Student: The target, a plasmid stabilization protein from Pseudomonadota, mixes charged arginines with hydrophobic side chains and exposed backbone. How can an antibody Fv satisfy all three?

Target: MRFRQLRGAIRDLDEALVHYARIHATLVRSLADEVGVARQRIGEQPDAWHPLGAGLRRYVLRRFPYTIIYRADPEEIVIVAYAHQRRRPGFWRNRLRTDE

Starting Fv: VH: EVQLQQSGPELVQPGASVKISCKTSGYTFTEYYMHWVKQSHGKSLEWIGGIDPYNGKTSYKQSFKDKATLTVDKSSSTAYMELNSLTSEDSAVYYCATDDFEYWGQGTLVTVSA VL: DILLTQSPAILSVSPGERVSFSCRASQSVNNGLHWFQQRINGSPRLLIEYVSNRASGIPSRFSGSGSGTDFTLTINSVESEDIADYYCQQTLMGHPTFGSGTKLEIK

This is the structural model for those sequences.
Amino acid sequence: MRFRQLRGAIRDLDEALVHYARIHATLVRSLADEVGVARQRIGEQPDAWHPLGAGLRRYVLRRFPYTIIYRADPEEIVIVAYAHQRRRPGFWRNRLRTDE
Amino acid sequence: EVQLQQSGPELVQPGASVKISCKTSGYTFTEYYMHWVKQSHGKSLEWIGGIDPYNGKTSYKQSFKDKATLTVDKSSSTAYMELNSLTSEDSAVYYCATDDFEYWGQGTLVTVSA
Amino acid sequence: DILLTQSPAILSVSPGERVSFSCRASQSVNNGLHWFQQRINGSPRLLIEYVSNRASGIPSRFSGSGSGTDFTLTINSVESEDIADYYCQQTLMGHPTFGSGTKLEIK
Repeated sequence: MRFRQLRGAIRDLDEALVHYARIHATLVRSLADEVGVARQRIGEQPDAWHPLGAGLRRYVLRRFPYTIIYRADPEEIVIVAYAHQRRRPGFWRNRLRTDE
Repeated sequence: EVQLQQSGPELVQPGASVKISCKTSGYTFTEYYMHWVKQSHGKSLEWIGGIDPYNGKTSYKQSFKDKATLTVDKSSSTAYMELNSLTSEDSAVYYCATDDFEYWGQGTLVTVSA
Repeated sequence: DILLTQSPAILSVSPGERVSFSCRASQSVNNGLHWFQQRINGSPRLLIEYVSNRASGIPSRFSGSGSGTDFTLTINSVESEDIADYYCQQTLMGHPTFGSGTKLEIK
């Protein structure tokens, strides 16, 4: 299963990694590892996670306050956002129209 | 203005089926997940299942997998729930609600006569 | 399934009193906890989303707090129009689940 990330999702993840690097370098590695595991699980079972409408689903990280927002297209998984729980719910809904 | 308008009350006999409609307006039907919720008289709310109008994919609470069938009609922006093999335990008010649960239908009373 | 336990089942207060509604989750739901009001013969009405955010049009006397497994809805000064059932709900873990409800009565 191929993964593609929207620009906004790449920015979300970069901002998260920078944030945790200021706290402690081991958190950066832990976040990256959990995101890697999450993407693997999404790729193995794209329809197992909570649905949001518009073909979107969410995967909630266990150790970090982030949720992966994605859409499973026929040939790829599109990562729409890495949403921090304190962000406005649904802030990412316009990204598919603007490819952000 | 967002509105979810449900079909009217149903009085049915045991063993029958009923199909409840939820007609939506005021938002883009395919952009939001649709939930269905049961409320038995004097009791709490129970999630039945939901459907993504974009692709028709459904999810059901385990106890409702053999009871409820969720469908949508994109051309009329309407969601449907069919309940089969009705018993007195199915007598309840049934609601449709948006994926954020901010908007609810007015409820559809189903009464299964003994 | 995530169990949401509300207590007490019935709150009976006088107008103007402060009341608090308790909701306890069987496991952490992070901030995915919401509160609803349901008046007699009415549909559920979203009061508070994500623990503490008032929904559009909700009076400021309603507030929410808590985290993880323990959550509270508070009405600072109860008014007669607040007679209703109140439900908590979680939407973060598994399928949505609702609490057992607390009935608010006015003496």

Tutor: We can compare mutants, though every structure and binding effect here is predicted, not measured. HC and LC mark the antibody's heavy and light chains, each numbered sequentially; unprefixed residues are the target's.

Student: Tell me if HC Y32E, HC D52Q and HC D99W together compromise binding.

Tutor: Yes, predicted binding is severely compromised. Originally, HC Y32 lies against R93, HC D99 forms a salt bridge with it, and HC D52 hydrogen-bonds to the A54 and G55 backbone. The mutant has no reliable pose, so no swap can be singled out.

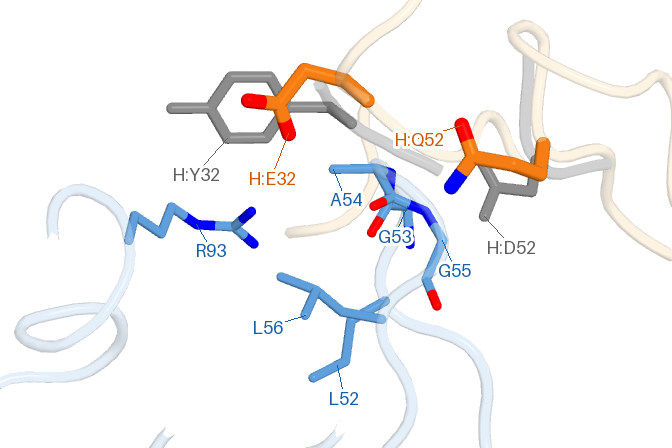
HC D52Q and HC Y32E overlaid on the earlier pose near G53, A54, G55 and R93, with old side chains gray, new ones orange and target residues blue. The close-ups each come from a single predicted structure, whose polar contacts are dashed; the description keeps to bonds found in a majority of the models.

Student: Do HC Y54S, LC N53I and LC T91F confer improved recognition?

Tutor: Yes, predicted recognition improves greatly, making this the running best. LC I53 gains packing against Q85 and R86. LC F91 trades a backbone hydrogen bond with R58 for packing on H50, R58 and V60, while HC S54 largely gives up contact with A54 and G55. The pose also shifts, so credit is hard to assign.

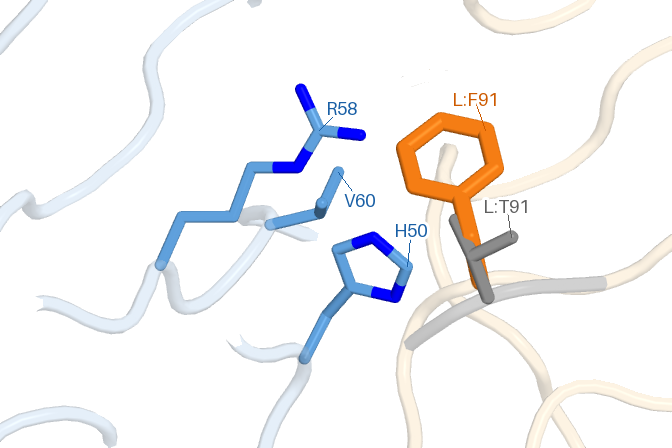
LC T91F beside H50, R58 and V60, with the earlier binder overlaid on the mutant's pose.

Student: Describe how the mutant with HC Y32S and LC G32A binds compared with the running best.

Tutor: It is predicted to bind more tightly, and both swaps stay. The alanine's methyl rests on V60, which glycine only grazed. HC S32 loses tyrosine's contacts with R93, whose salt bridge passes from HC D99 to HC E31. Either swap could be responsible.

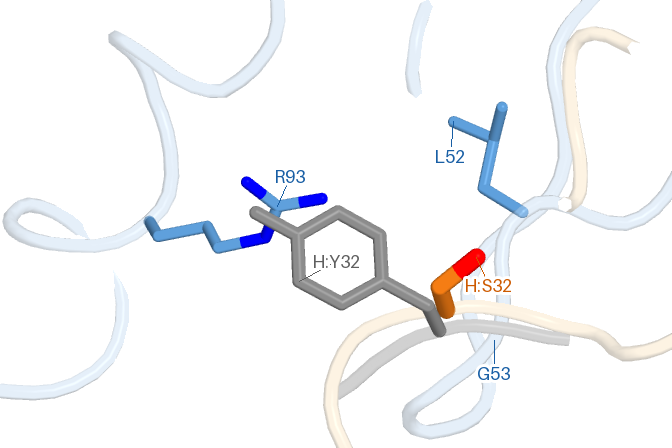
HC Y32S near L52, G53 and R93.

Student: How would HC D100N, LC A32S and LC Y50G change the interaction?

Tutor: They would be expected to weaken it, so we discard them. LC S32 still meets V60, but LC G50 loses tyrosine's hydrogen bond to R58 and packing on V60 and Q85. HC N100 loses a faint R58 contact. I suspect the missing ring.

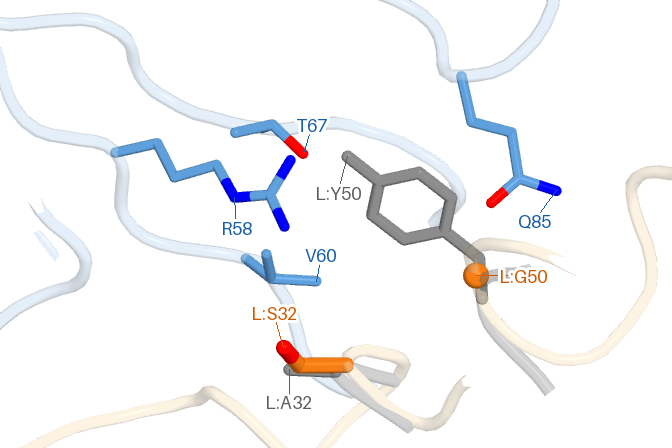
LC Y50G and LC A32S near R58, V60, T67 and Q85.

Student: Tell me if LC L92F, in CDR-L3, compromises binding.

Tutor: No, predicted binding is about the same, and we keep leucine. Both side chains lie against W49. Phenylalanine also reaches Y59, but a backbone hydrogen bond with H50 disappears, as does LC N30's bond to Y59. These may cancel.

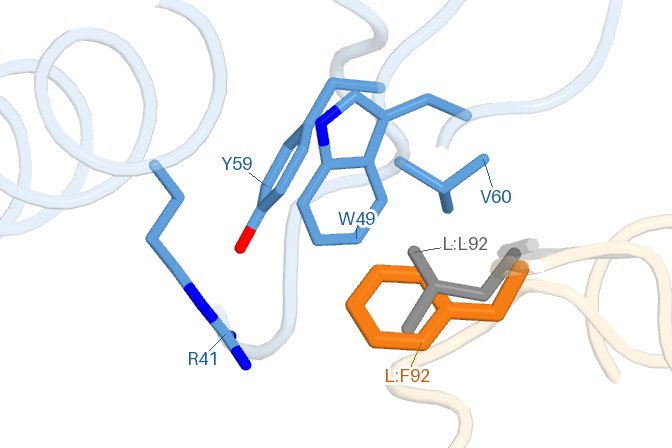
LC L92F among R41, W49, Y59 and V60.

Student: Does LC Y50R, in CDR-L2, confer improved recognition?

Tutor: No, predicted recognition worsens, so tyrosine stays. Arginine hydrogen-bonds to the Q85 backbone but gives up the R58 bond and the V60 packing. A positive charge probably makes a poor neighbor for R58.

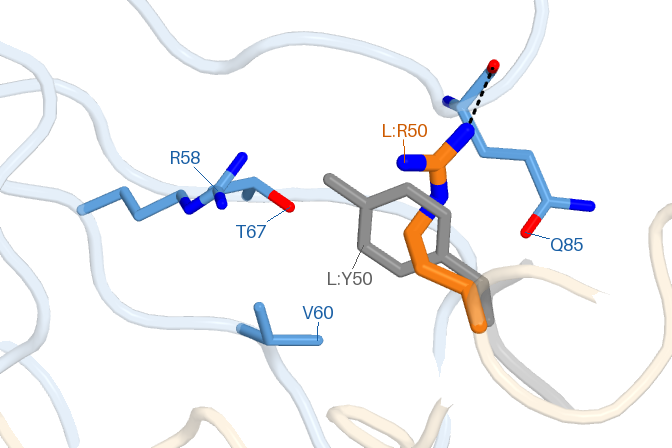
LC Y50R near R58, V60, T67 and Q85.

Student: Describe how the mutant with HC Y33T, HC D99T and LC N31V compares.

Tutor: It is predicted to bind far more weakly, without a dependable pose, and is dropped. In the running best, HC Y33 covers P51 and L52, HC D99 touches L52, and LC N31 hydrogen-bonds to the L61 and R62 backbone. Three β-branched replacements may fit these spots poorly.

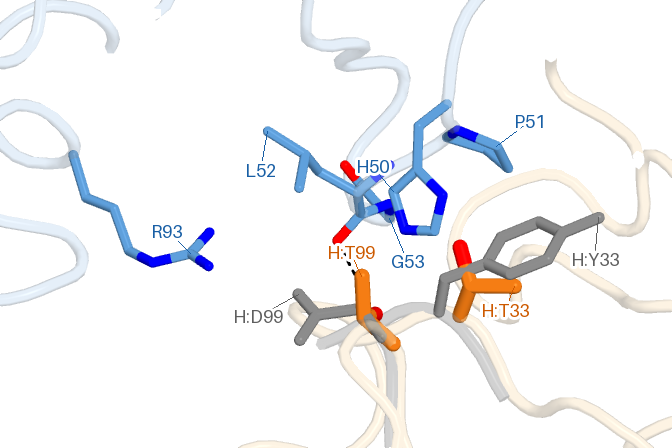
HC D99T and HC Y33T near H50, P51, L52 and R93.

Student: How would HC S32F, HC Y33R and HC S54E change the interaction?

Tutor: They would weaken it greatly in the model, leaving no trustworthy pose, so none stays. The serines only brush the L52 to G55 stretch, whereas HC Y33 packs on P51 and L52. Losing that ring is again a suspect, though never tested alone.

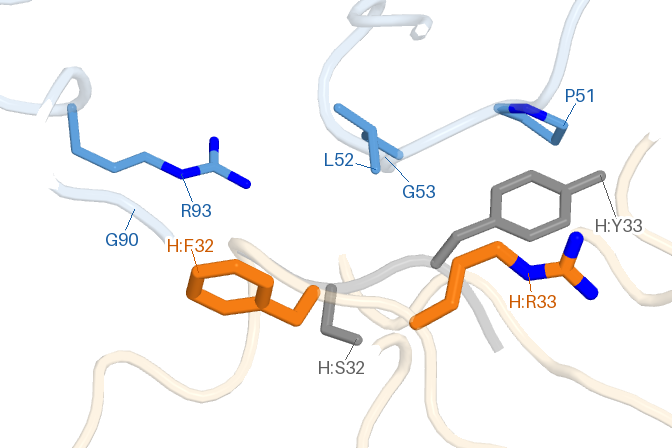
HC Y33R and HC S32F near P51, L52, G53 and R93.

Student: Tell me if reverting with LC F91T compromises binding.

Tutor: It doesn't; it strengthens predicted binding, giving a new running best. Phenylalanine packed on H50, R58 and V60. Threonine keeps the H50 contact and hydrogen-bonds to R58 through both backbone and side chain. R58 also gains a salt bridge with HC D100 and packing from LC Y50. It seems to prefer polar partners, so the earlier gain probably came from phenylalanine's companion swaps.

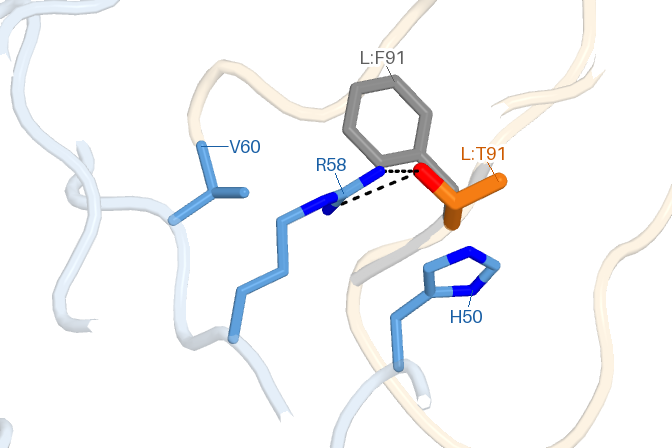
LC F91T beside H50, R58 and V60.

Student: Do HC E31L, HC S54V and LC T91L confer improved recognition?

Tutor: No, modelled recognition worsens, and the running best stands. HC V54 gains packing on A54, but HC L31 cannot keep the R93 salt bridge. LC L91 loses the hydrogen bonds to R58, and HC D100's bridge goes too. Hydrophobic contact apparently cannot replace these arginines' partners.

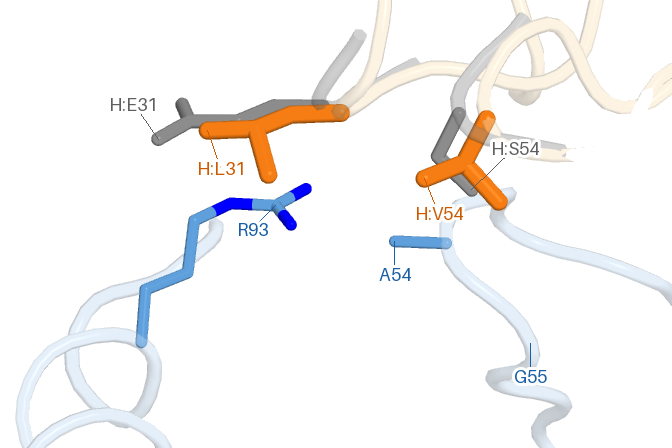
HC E31L and HC S54V near A54, G55 and R93.

Student: Describe how HC S54F, in CDR-H2, compares.

Tutor: It is predicted to bind much as the running best does, so serine stays. The ring rests on A54, which serine scarcely reaches, but this small patch seems to offer little reward.

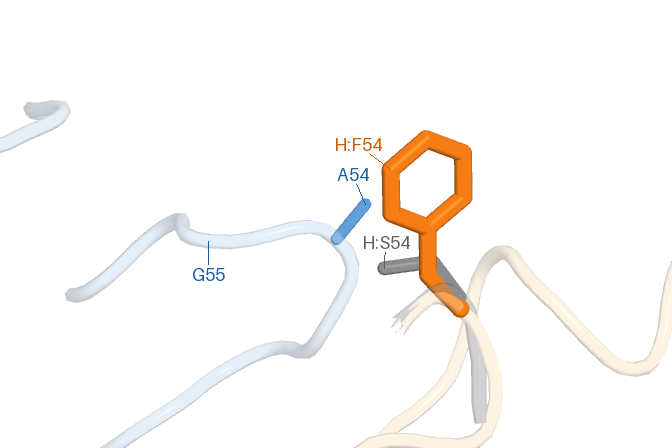
HC S54F beside A54 and G55.

Student: How would HC D100N with LC M93L change the interaction?

Tutor: The model says they would weaken it, so neither stays. Leucine lies against W49 as methionine did, while neutral asparagine loses the R58 salt bridge. The missing charge is the likelier cause.

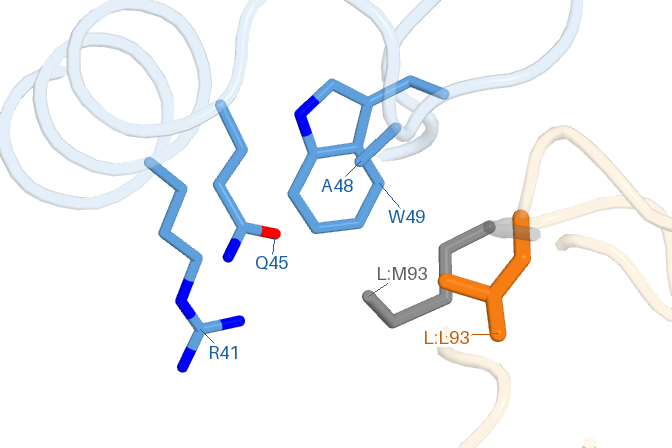
LC M93L near R41, Q45, A48 and W49.

Student: Tell me if LC T91R with LC G94K compromises binding.

Tutor: Yes, predicted binding is compromised, and we drop both. LC K94 keeps the backbone bond with A48 and adds packing there. LC R91, however, replaces threonine's hydrogen bonds with a positive charge close to R58, which probably repels it.

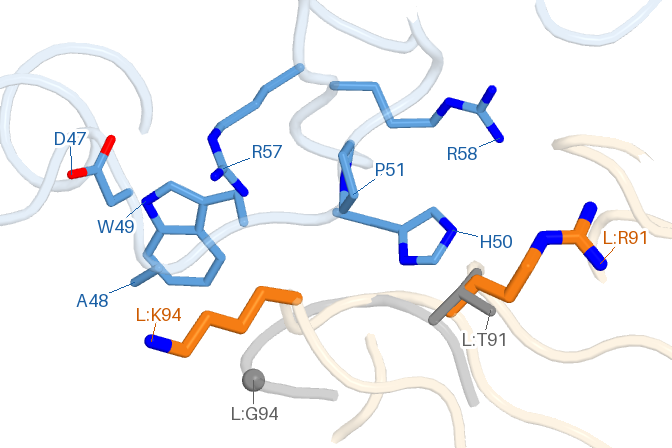
LC G94K and LC T91R near A48, W49, H50 and R58.

Student: Do HC S54Y, HC D99N and LC L92P confer improved recognition?

Tutor: No, predicted recognition worsens, and none is kept. HC Y54 packs on A54, and HC N99 hydrogen-bonds with L52 instead of H50. LC P92 loses most of the W49 contact, while LC N30 and LC N31 lose contacts with L61. Proline may distort its loop, but its effect isn't isolated.

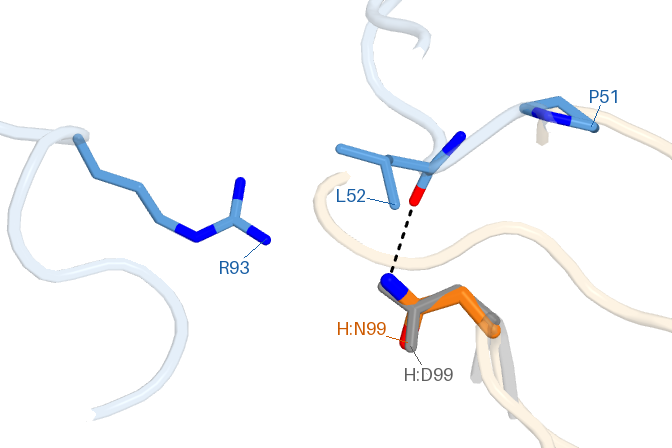
HC D99N near P51, L52 and R93.

Student: Describe how LC Y50D compares with the running best.

Tutor: It is predicted to bind more weakly, so tyrosine remains. Tyrosine hydrogen-bonds to R58 and packs across R58, V60, T67 and Q85. Aspartate only grazes Q85 and forms no bridge to R58, while HC D100's bridge is lost. Reach and surface seem to matter more here than opposite charge.

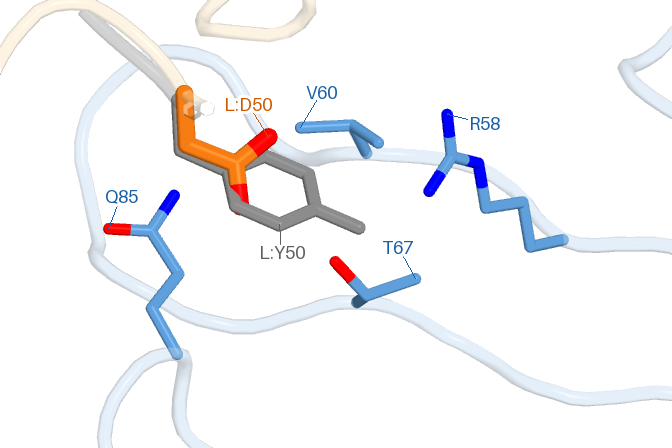
LC Y50D near R58, V60, T67 and Q85.

Student: Which design comes out best overall?

Tutor: The one with HC Y32S, HC Y54S, LC G32A and LC N53I, and LC T91 restored. It is predicted to bind far better than the start, with a confidently modelled interface.

Final Fv: VH: EVQLQQSGPELVQPGASVKISCKTSGYTFTESYMHWVKQSHGKSLEWIGGIDPSNGKTSYKQSFKDKATLTVDKSSSTAYMELNSLTSEDSAVYYCATDDFEYWGQGTLVTVSA VL: DILLTQSPAILSVSPGERVSFSCRASQSVNNALHWFQQRINGSPRLLIEYVSIRASGIPSRFSGSGSGTDFTLTINSVESEDIADYYCQQTLMGHPTFGSGTKLEIK

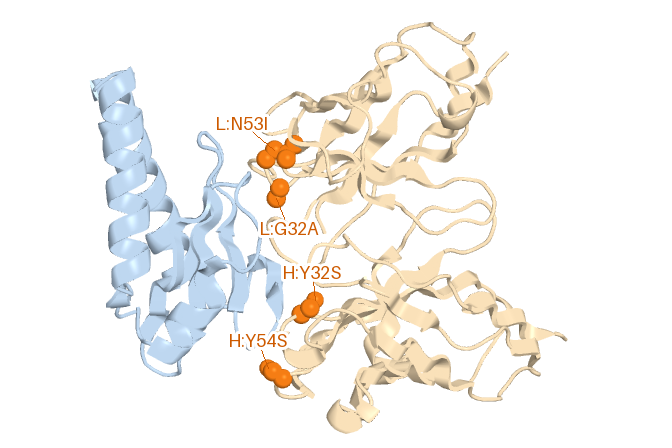
The final complex, with the target pale blue, the binder pale orange and side chains that differ from the start as orange spheres.

Student: What does this target want from a binder?

Tutor: The predictions favor surrounding R58 with a small hydrogen-bonding residue at LC 91, tyrosine at LC 50 and an acid at HC 100, while HC E31 pairs with R93. The best model also packs HC Y33 on P51 and L52, LC A32 on V60, LC I53 on Q85 and R86, and LC L92 and LC M93 on W49. HC D52 and LC N30 hydrogen-bond to exposed backbone.

Extra bulk at HC 54 or LC 92 brings no predicted gain. The predictions argue against positive charge beside R58, a large hydrophobic residue at LC 91, and losing the ring at LC 50. On weaker evidence, they also discourage replacing HC Y33 or neutralizing the acids that meet R58 and R93.